Nanobody substitutions against a DUF1311 domain-containing protein

The starting design is a 116-residue nanobody set against a largely helical surface of a DUF1311 domain-containing protein from the Brucella/Ochrobactrum group. Every structure and binding outcome here is computed, and none is measured.

Target: MINIVSLYLLSSLLWASPVEPLNVAAVSPDLQKLEEMLLFGLPASRQRQFIEARTAWRKYRDAECGFRQVNFPMWTSVEECKHLMLHQRATDIRLQLRWQHGLPGNVR

Starting design: QLQLVESGGGLVQAGGSLRLSCTASGSARAMGWFRQGPGKEREFVAVIFGSDGTTYYVDSVKGRFTISRDNAKNTLYLQMNSLKSEDTAVYYCAAVLSYDDPRRYWGKGTRVTVSS

The predicted pose of the binder on its target:
Amino acid sequence: MINIVSLYLLSSLLWASPVEPLNVAAVSPDLQKLEEMLLFGLPASRQRQFIEARTAWRKYRDAECGFRQVNFPMWTSVEECKHLMLHQRATDIRLQLRWQHGLPGNVR
Amino acid sequence: QLQLVESGGGLVQAGGSLRLSCTASGSARAMGWFRQGPGKEREFVAVIFGSDGTTYYVDSVKGRFTISRDNAKNTLYLQMNSLKSEDTAVYYCAAVLSYDDPRRYWGKGTRVTVSS
């Protein structure tokens, strides 16, 4: 006569869906496309200059977002900070594309 | 290693149309057109990306030129309508193989002359 009931209280593991982190080596598809458009039209010496600026911007993004997470954790996360910075960078590159291929002073 | 061969250049009157072709020896991440007018530096005209077909044009050709590609044939096209004398140039096909190296591979060019 079996008299032992094992109650497995499998508390559902609280699996918070992992927030997909932004990979440092990857950029958003929108920003990557904008970079490629700008680079395609640049002379080779200017391409090297843009790559240097991009490298510096990525270092700044990572450092600034890390700084904010440590010092202002109630207000921001690394992922949220990186998303905002990607958007701001994309806006800057869209402006540069306009400068690269637009004629100043004639808005018709 | 990547080889690009342009064709379709020629003489055309102002207001006319012409289609350029560029056949690539392999696939490319992006392909596009540049042109060089007499006494001028080579300038960007248009680009198309293979991943999603996104296109980008210099303002002076928007609405008149259309870039397209046939990925199965590794062939790039430039449809040029409403041609103007300022469009007279040698047109060069260009390609980029990867995101990490934006260097362009160049064709030898095809000459377009627009007579008024």
């Amino acid at each position: 006569m079996i008299n032992i009931v094992s109650l497995y209280l499998l508390s559902s593991l609280l699996w918070a869906s992992p927030v997909e982190p932004l990979n440092v080596a990857a950029v958003s598809p929108d920003l990557q496309k904008l970079e490629e458009m700008l680079l395609f039209g640049l002379p080779a010496s200017r391409q090297r200059q843009f790559i240097e600026a991009r490298t510096a911007w990525r270092k700044y993004r990572d450092a600034e977002c890390g700084f904010r997470q440590v010092n202002f954790p109630m207000w921001t996360s690394v992922e949220e900070c990186k998303h905002l910075m990607l958007h701001q960078r994309a806006t800057d590159i869209r402006l540069q594309l306009r400068w690269q291929h637009g004629l100043p002073g004639n808005v018709r | 290693q990547l080889q690009l061969v342009e064709s379709g250049g020629g003489l055309v009157q102002a207001g006319g149309s012409l289609r350029l072709s560029c056949t690539a020896s392999g696939s490319a991440r992006a392909m596009g057109w540049f042109r060089q007018g007499p006494g001028k530096e080579r300038e960007f005209v248009a680009v198309i990306f293979g991943s999603d077909g996104t296109t980008y044009y210099v303002d002076s050709v928007k609405g008149r030129f259309t870039i397209s590609r046939d990925n199965a044939k590794n062939t790039l096209y430039l449809q040029m309508n409403s041609l103007k004398s300022e469009d007279t140039a040698v047109y060069y096909c260009a390609a980029v193989l990867s995101y990490d190296d934006p260097r362009r591979y160049w064709g030898k060019g095809t000459r377009v002359t627009v007579s008024s």

Numbering is sequential along each chain and follows no antibody scheme. Target residues are always marked as such; the rest are the binder's.

A30, F34, F44, V47, V96 and R104 gather around target F40. Nearby, R29 forms a salt bridge with target E36, D52 forms one with target K33, and F49 lies against target E36 and M37. Y56, V58 and D59 meet target H101. Y99 hydrogen bonds to target E35, R54 and R58, while P102 rests on target L39, Q47 and I51. Each candidate is built from and compared with the working design, the best so far.

1. R29→Y, A30→M and T55→S together are predicted to strongly disfavor binding. The substitutions remove the arginine paired with target E36 and add bulk beside target F40. The candidate has no reliable placement, so its contacts cannot explain the loss. The starting design stays.

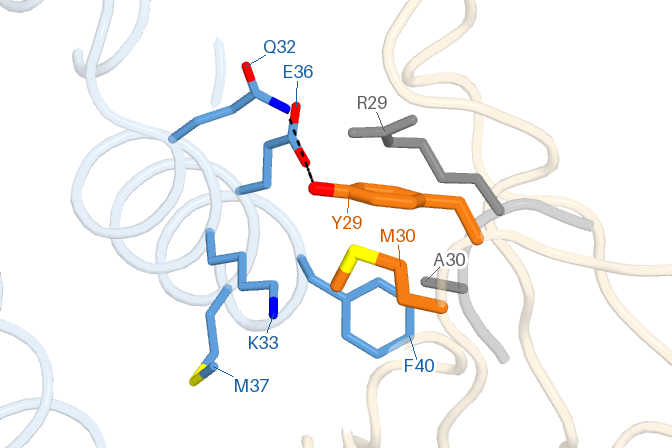
R29→Y and A30→M near target E36 and F40, with old side chains gray, new ones orange and target residues blue. Throughout, dashed lines are the polar contacts of just the one model drawn; the description keeps to bonds found in a majority of the models.

2. Under R29→Y, Y99→R and R104→K, predicted affinity goes up. Y29 lies against target E36 and hydrogen bonds to it, while R99 takes over the salt bridge. K104 preserves the hydrogen bonds to the backbone of target F40 and L42. The new arrangement around target E36 may outweigh the loss of Y99's hydrogen bonds, the loss of P102's contact with target I51, and R99's closeness to positively charged target K33. All three substitutions enter the working design.

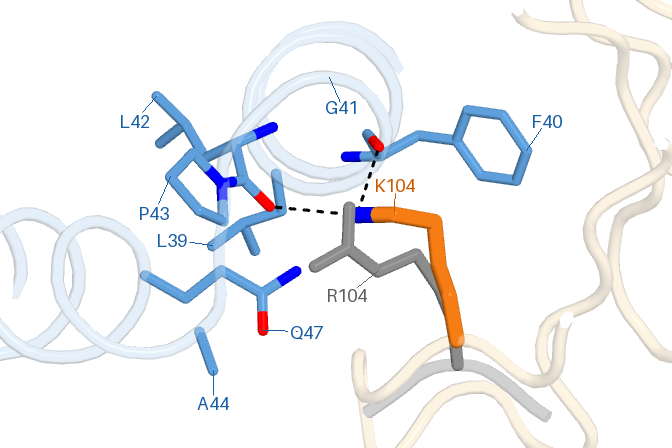
R104→K beside target F40, G41 and L42.

3. S51→Q, Y56→N and R103→F, set against the working design, compute as far worse. No dependable pose emerges. S51 and R103 only graze the target, whereas Y56 covers target M37, L97 and H101, so losing its ring is a plausible cause, though not an isolated one. The substitutions are dropped.

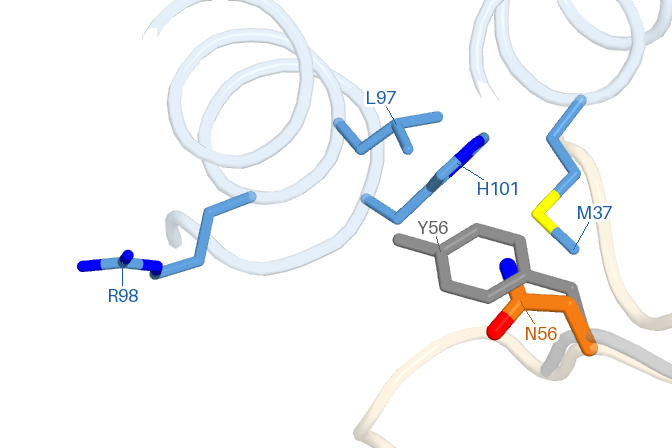
Y56→N laid onto the earlier design's pose, near target M37, L97 and H101.

4. When A30→M, T54→I and T55→S are modeled, the complex is stabilized. The longer M30 reaches target E36 as well as F40. I54 leaves target K33 for the nonpolar ring of target P29, S55 has no lasting contact, and R99 now also leans on target E36. Better packing probably explains the gain, and all three carry forward. A30→M and T55→S also appear in candidate 1, so the accompanying residues evidently matter.

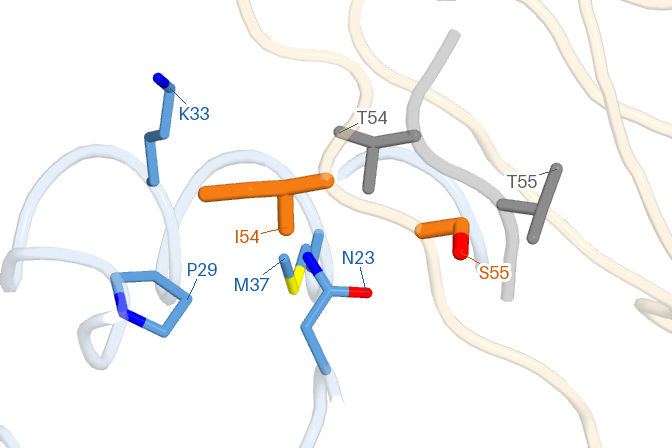
T54→I and T55→S with target P29, K33 and M37.

5. With I54→M, P102→Q and K104→M, predicted engagement of the target wanes sharply, and the binder's position becomes uncertain. Methionine cannot replace lysine's hydrogen bonds to the backbone of target F40 and L42, and glutamine lacks the rigid ring that sits on target L39 and Q47. Either could contribute. The working design stands.

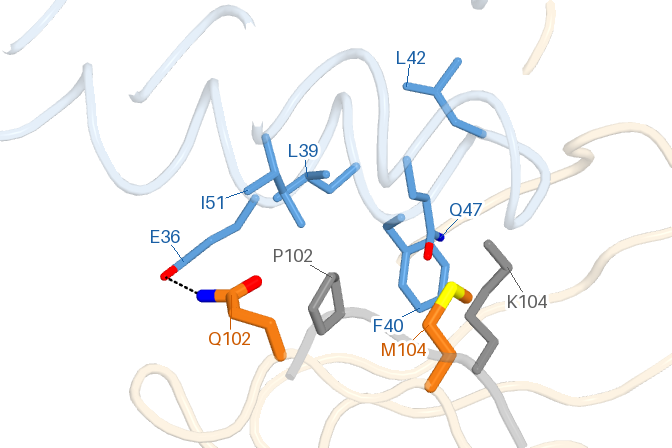
K104→M and P102→Q near target L39, F40, L42 and Q47.

6. The change is M30→L, S55→T and R99→Y; the modeled hold on the target is much looser. L30 still meets target E36 and F40, T55 brushes target N23, and A94 gains contact with target F40. Y99 touches target E36 but cannot form a salt bridge, which seems the likeliest cost. None is kept.

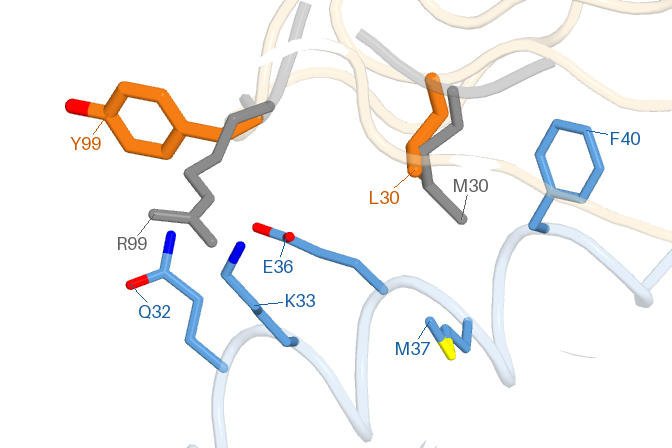
R99→Y and M30→L near target Q32, E36 and F40.

7. G32→M, V47→L and Y56→H are predicted to weigh heavily against binding. No credible pose is found. A long side chain replacing G32 could crowd target F40, and histidine offers target M37, L97 and H101 a smaller, more polar ring than tyrosine. The candidate is set aside.

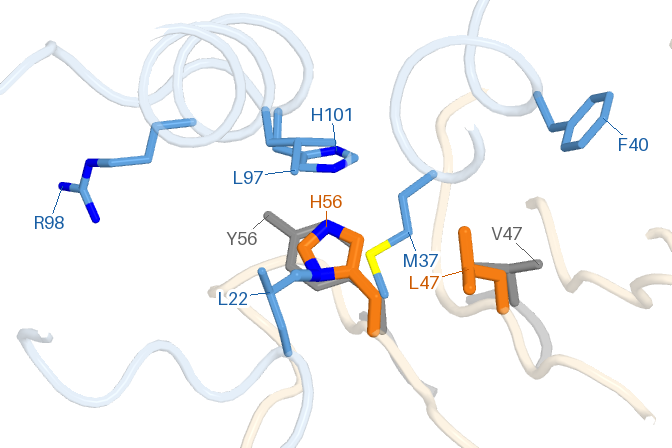
Y56→H and V47→L with target M37, F40, L97 and H101.

8. Under G50→P, I54→T and R99→Y, predicted affinity falls steeply. Position 50 makes no stable contact either way. T54 exchanges target P29 for packing and a hydrogen bond with target K33, while Y99 only skims target Q32 and E36. The new hydrogen bond apparently does not offset the lost salt bridge and packing. Nothing carries forward.

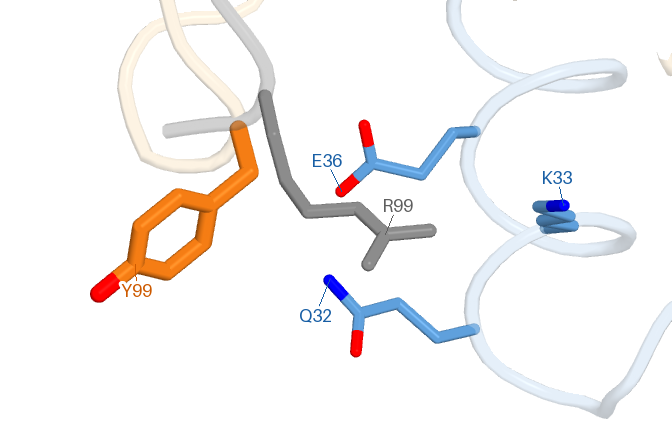
R99→Y beside target Q32, K33 and E36.

9. S55→D and A94→L, compared with the working design, give a far worse prediction and no trustworthy pose. A94 sits at the edge of target F40, where leucine may not fit. The effect of the added charge at position 55 is unresolved. Both are discarded.

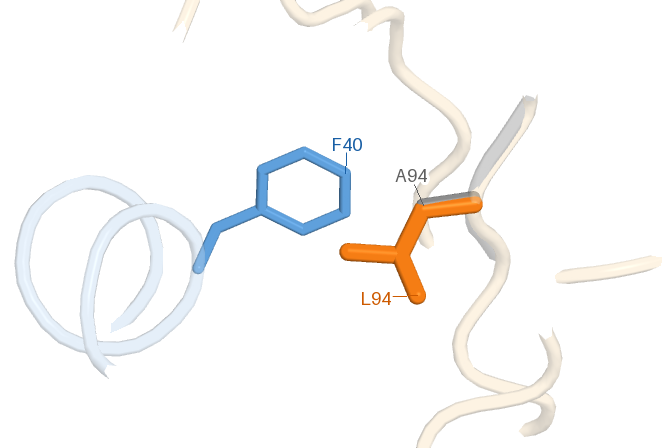
A94→L laid onto the earlier design's pose, beside target F40.

10. When F49→G, R99→Y and P102→G are modeled, the complex is greatly destabilized and has no well-defined arrangement. The glycines remove side chains that cover target K33, E36, M37, L39 and Q47, and may loosen the backbone. The charge paired with target E36 also goes. These losses cannot be separated, and the working design stays.

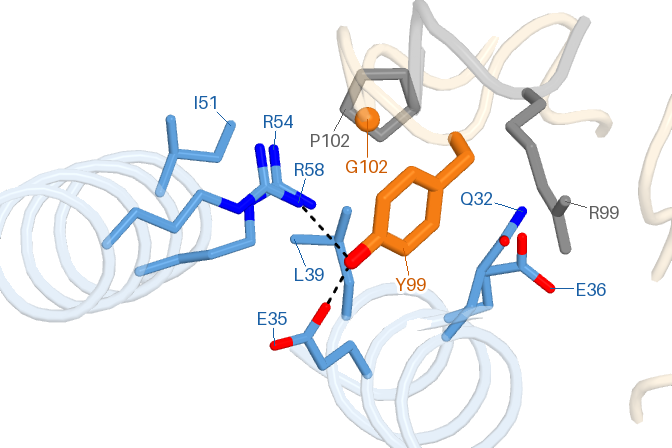
R99→Y and P102→G near target E36, L39 and I51.

11. In the I54→T and R99→Y variant, predicted engagement weakens greatly. T54 hydrogen bonds to target K33, but Y99 hardly reaches target Q32 and E36. The binder shifts: Y56 loses its packing against target L97 and H101, and D59 its backbone hydrogen bond with target H101. This pair thus produces a large loss even without the G50→P of candidate 8. I54 and R99 remain.

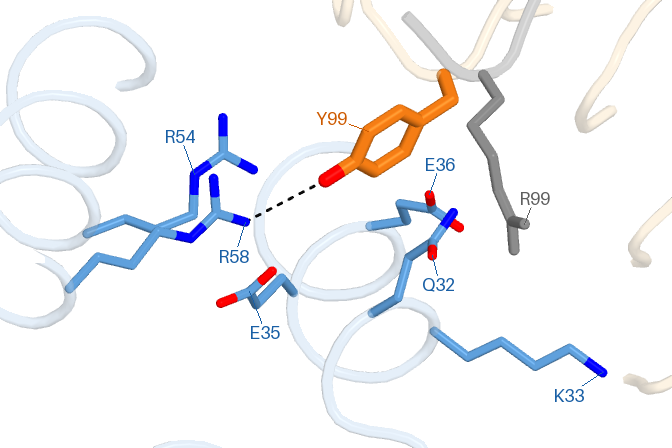
R99→Y among target Q32, E35, E36, R54 and R58.

12. The change is Y56→E, A94→W and V96→S; the predicted hold is far looser, with no reliable placement. Glutamate puts a charge where a ring meets nonpolar target M37 and L97. Around target F40, tryptophan adds considerable bulk and serine removes nonpolar surface. Any of these may hurt, and none is retained.

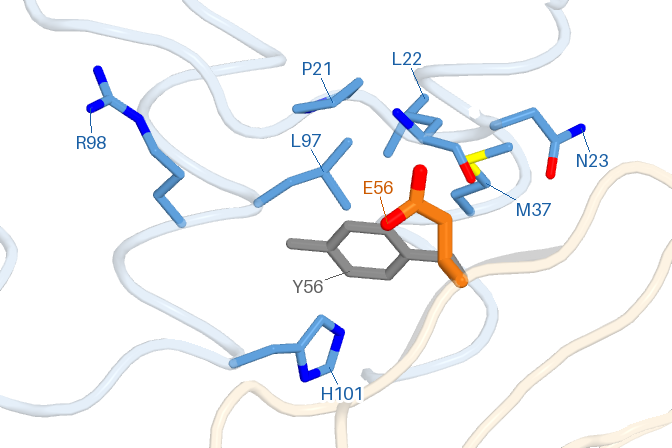
Y56→E laid onto the earlier design's pose, near target M37, L97 and H101.

13. A94→G and R103→D strongly disfavor binding in the model, leaving the pose undetermined. A94 only brushes target F40, as R103 does target Q47, so the contacts do not explain a loss this large. The working design is unchanged.

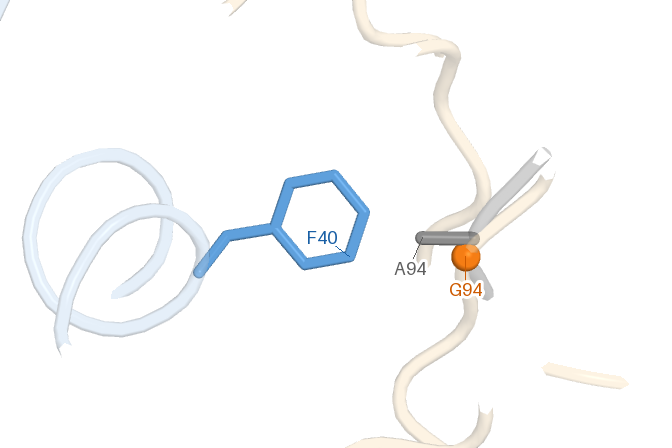
A94→G beside target F40.

14. Under F49→Y, D52→E and R103→T, computed affinity drops sharply. Y49 adds hydrogen bonds to target E36 and the backbone of target K33, E52 keeps the salt bridge with target K33, and T103 stays marginal. However, the pose moves and R99 loses its packing against target Q32 and E36. The added bonds may come at the expense of overall fit. The candidate is dropped.

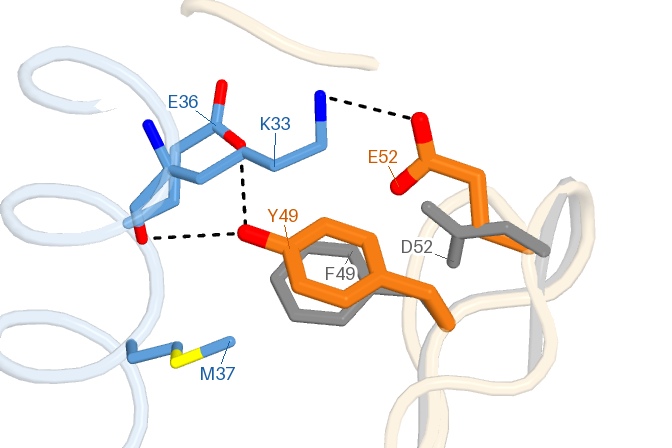
F49→Y and D52→E near target K33, E36 and M37, with the old binder laid onto the new pose.

15. G32→P, V47→L and F49→H compute as far worse than the working design, without a convincing pose. Proline could distort the backbone near target F40, and histidine may cover target M37 less well than phenylalanine does. None carries forward.

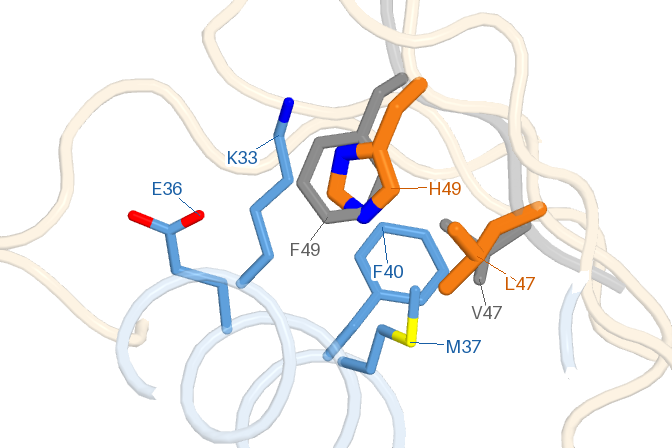
F49→H and V47→L laid onto the earlier design's pose, near target E36, M37 and F40.

16. When Y29→A and P102→L are modeled, the complex is severely destabilized. Alanine cannot supply tyrosine's packing and hydrogen bond at target E36, and leucine relaxes the backbone constraint beside target L39 and Q47. With no dependable pose, both explanations are tentative. Y29 and P102 stay.

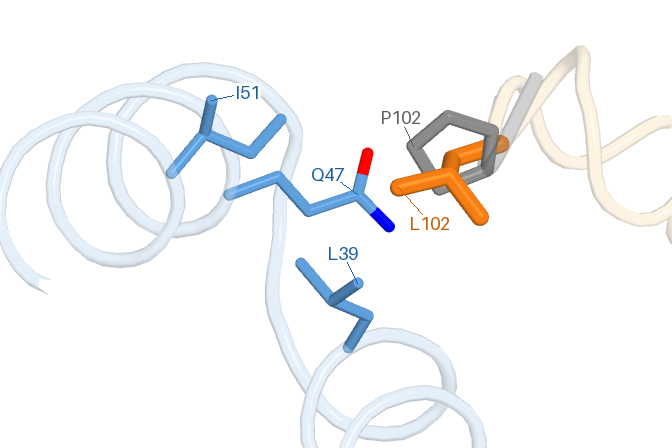
P102→L laid onto the earlier design's pose, beside target L39, Q47 and I51.

17. With V47→L and V96→P, predicted engagement intensifies. L47 extends to target M37 while keeping target F40, P96 maintains contact with that ring, and A94 closes in on it. A snugger nonpolar fit may outweigh the loss of Y29's hydrogen bond to target E36 and of R99's packing. Both substitutions join the working design. The result suggests that the losses in candidates 7 and 15 stem from the substitutions accompanying V47→L.

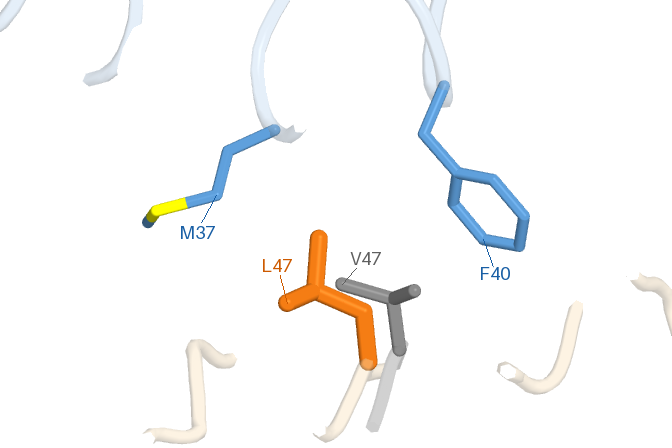
V47→L beside target M37 and F40.

18. The change is L47→V, P96→R and R99→Y; the expected hold is much looser, and the binder cannot be placed reliably. Valine shortens the reach toward target M37, arginine brings bulk and charge to target F40, and tyrosine forfeits the salt bridge with target E36. Each could contribute, and all are discarded.

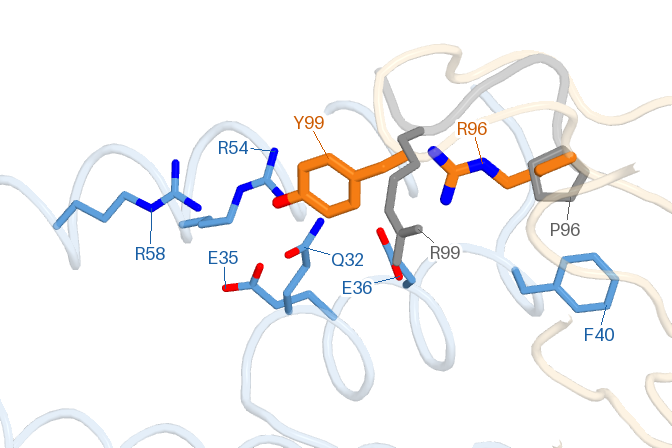
R99→Y and P96→R laid onto the earlier design's pose, near target E36 and F40.

Candidate 17 is the best design overall, with a confidently modeled interface and a far better prediction than the start. It carries R29→Y, A30→M, V47→L, T54→I, T55→S, V96→P, Y99→R and R104→K.

Final design: QLQLVESGGGLVQAGGSLRLSCTASGSAYMMGWFRQGPGKEREFVALIFGSDGISYYVDSVKGRFTISRDNAKNTLYLQMNSLKSEDTAVYYCAAPLSRDDPRKYWGKGTRVTVSS

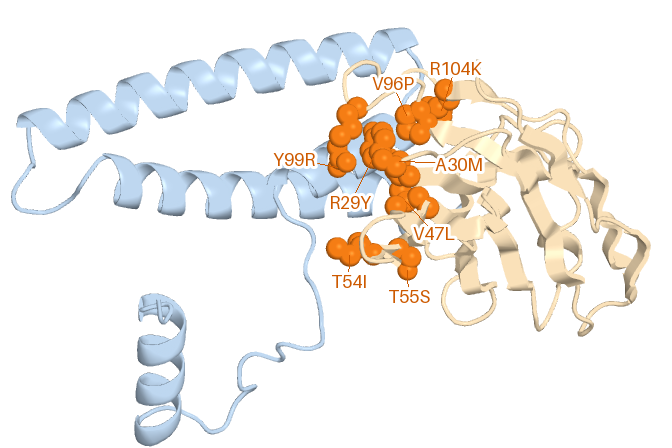
The whole final complex, with the target pale blue, the binder pale orange and side chains that differ from the start as orange spheres.

Because substitutions always come in groups, preferences at single positions are inferences. The predictions favor a close nonpolar enclosure of target F40 by M30, F34, F44, L47, a small A94 and P96, with aromatic F49 and Y56 over target M37. They favor complementary charges beside it, R99 for target E36 and D52 for target K33, supported by Y29 against target E36 and nonpolar I54 against target P29. At the edges, the favored designs keep Y56 and D59 on target H101, a rigid P102 by target L39 and Q47, and a hydrogen bond donor at position 104 for the target backbone.

The predictions disfavor combinations that return tyrosine to position 99, replace F49, Y56 or P102, add bulk at positions 32 or 94, or put a polar or charged side chain at position 96 beside target F40.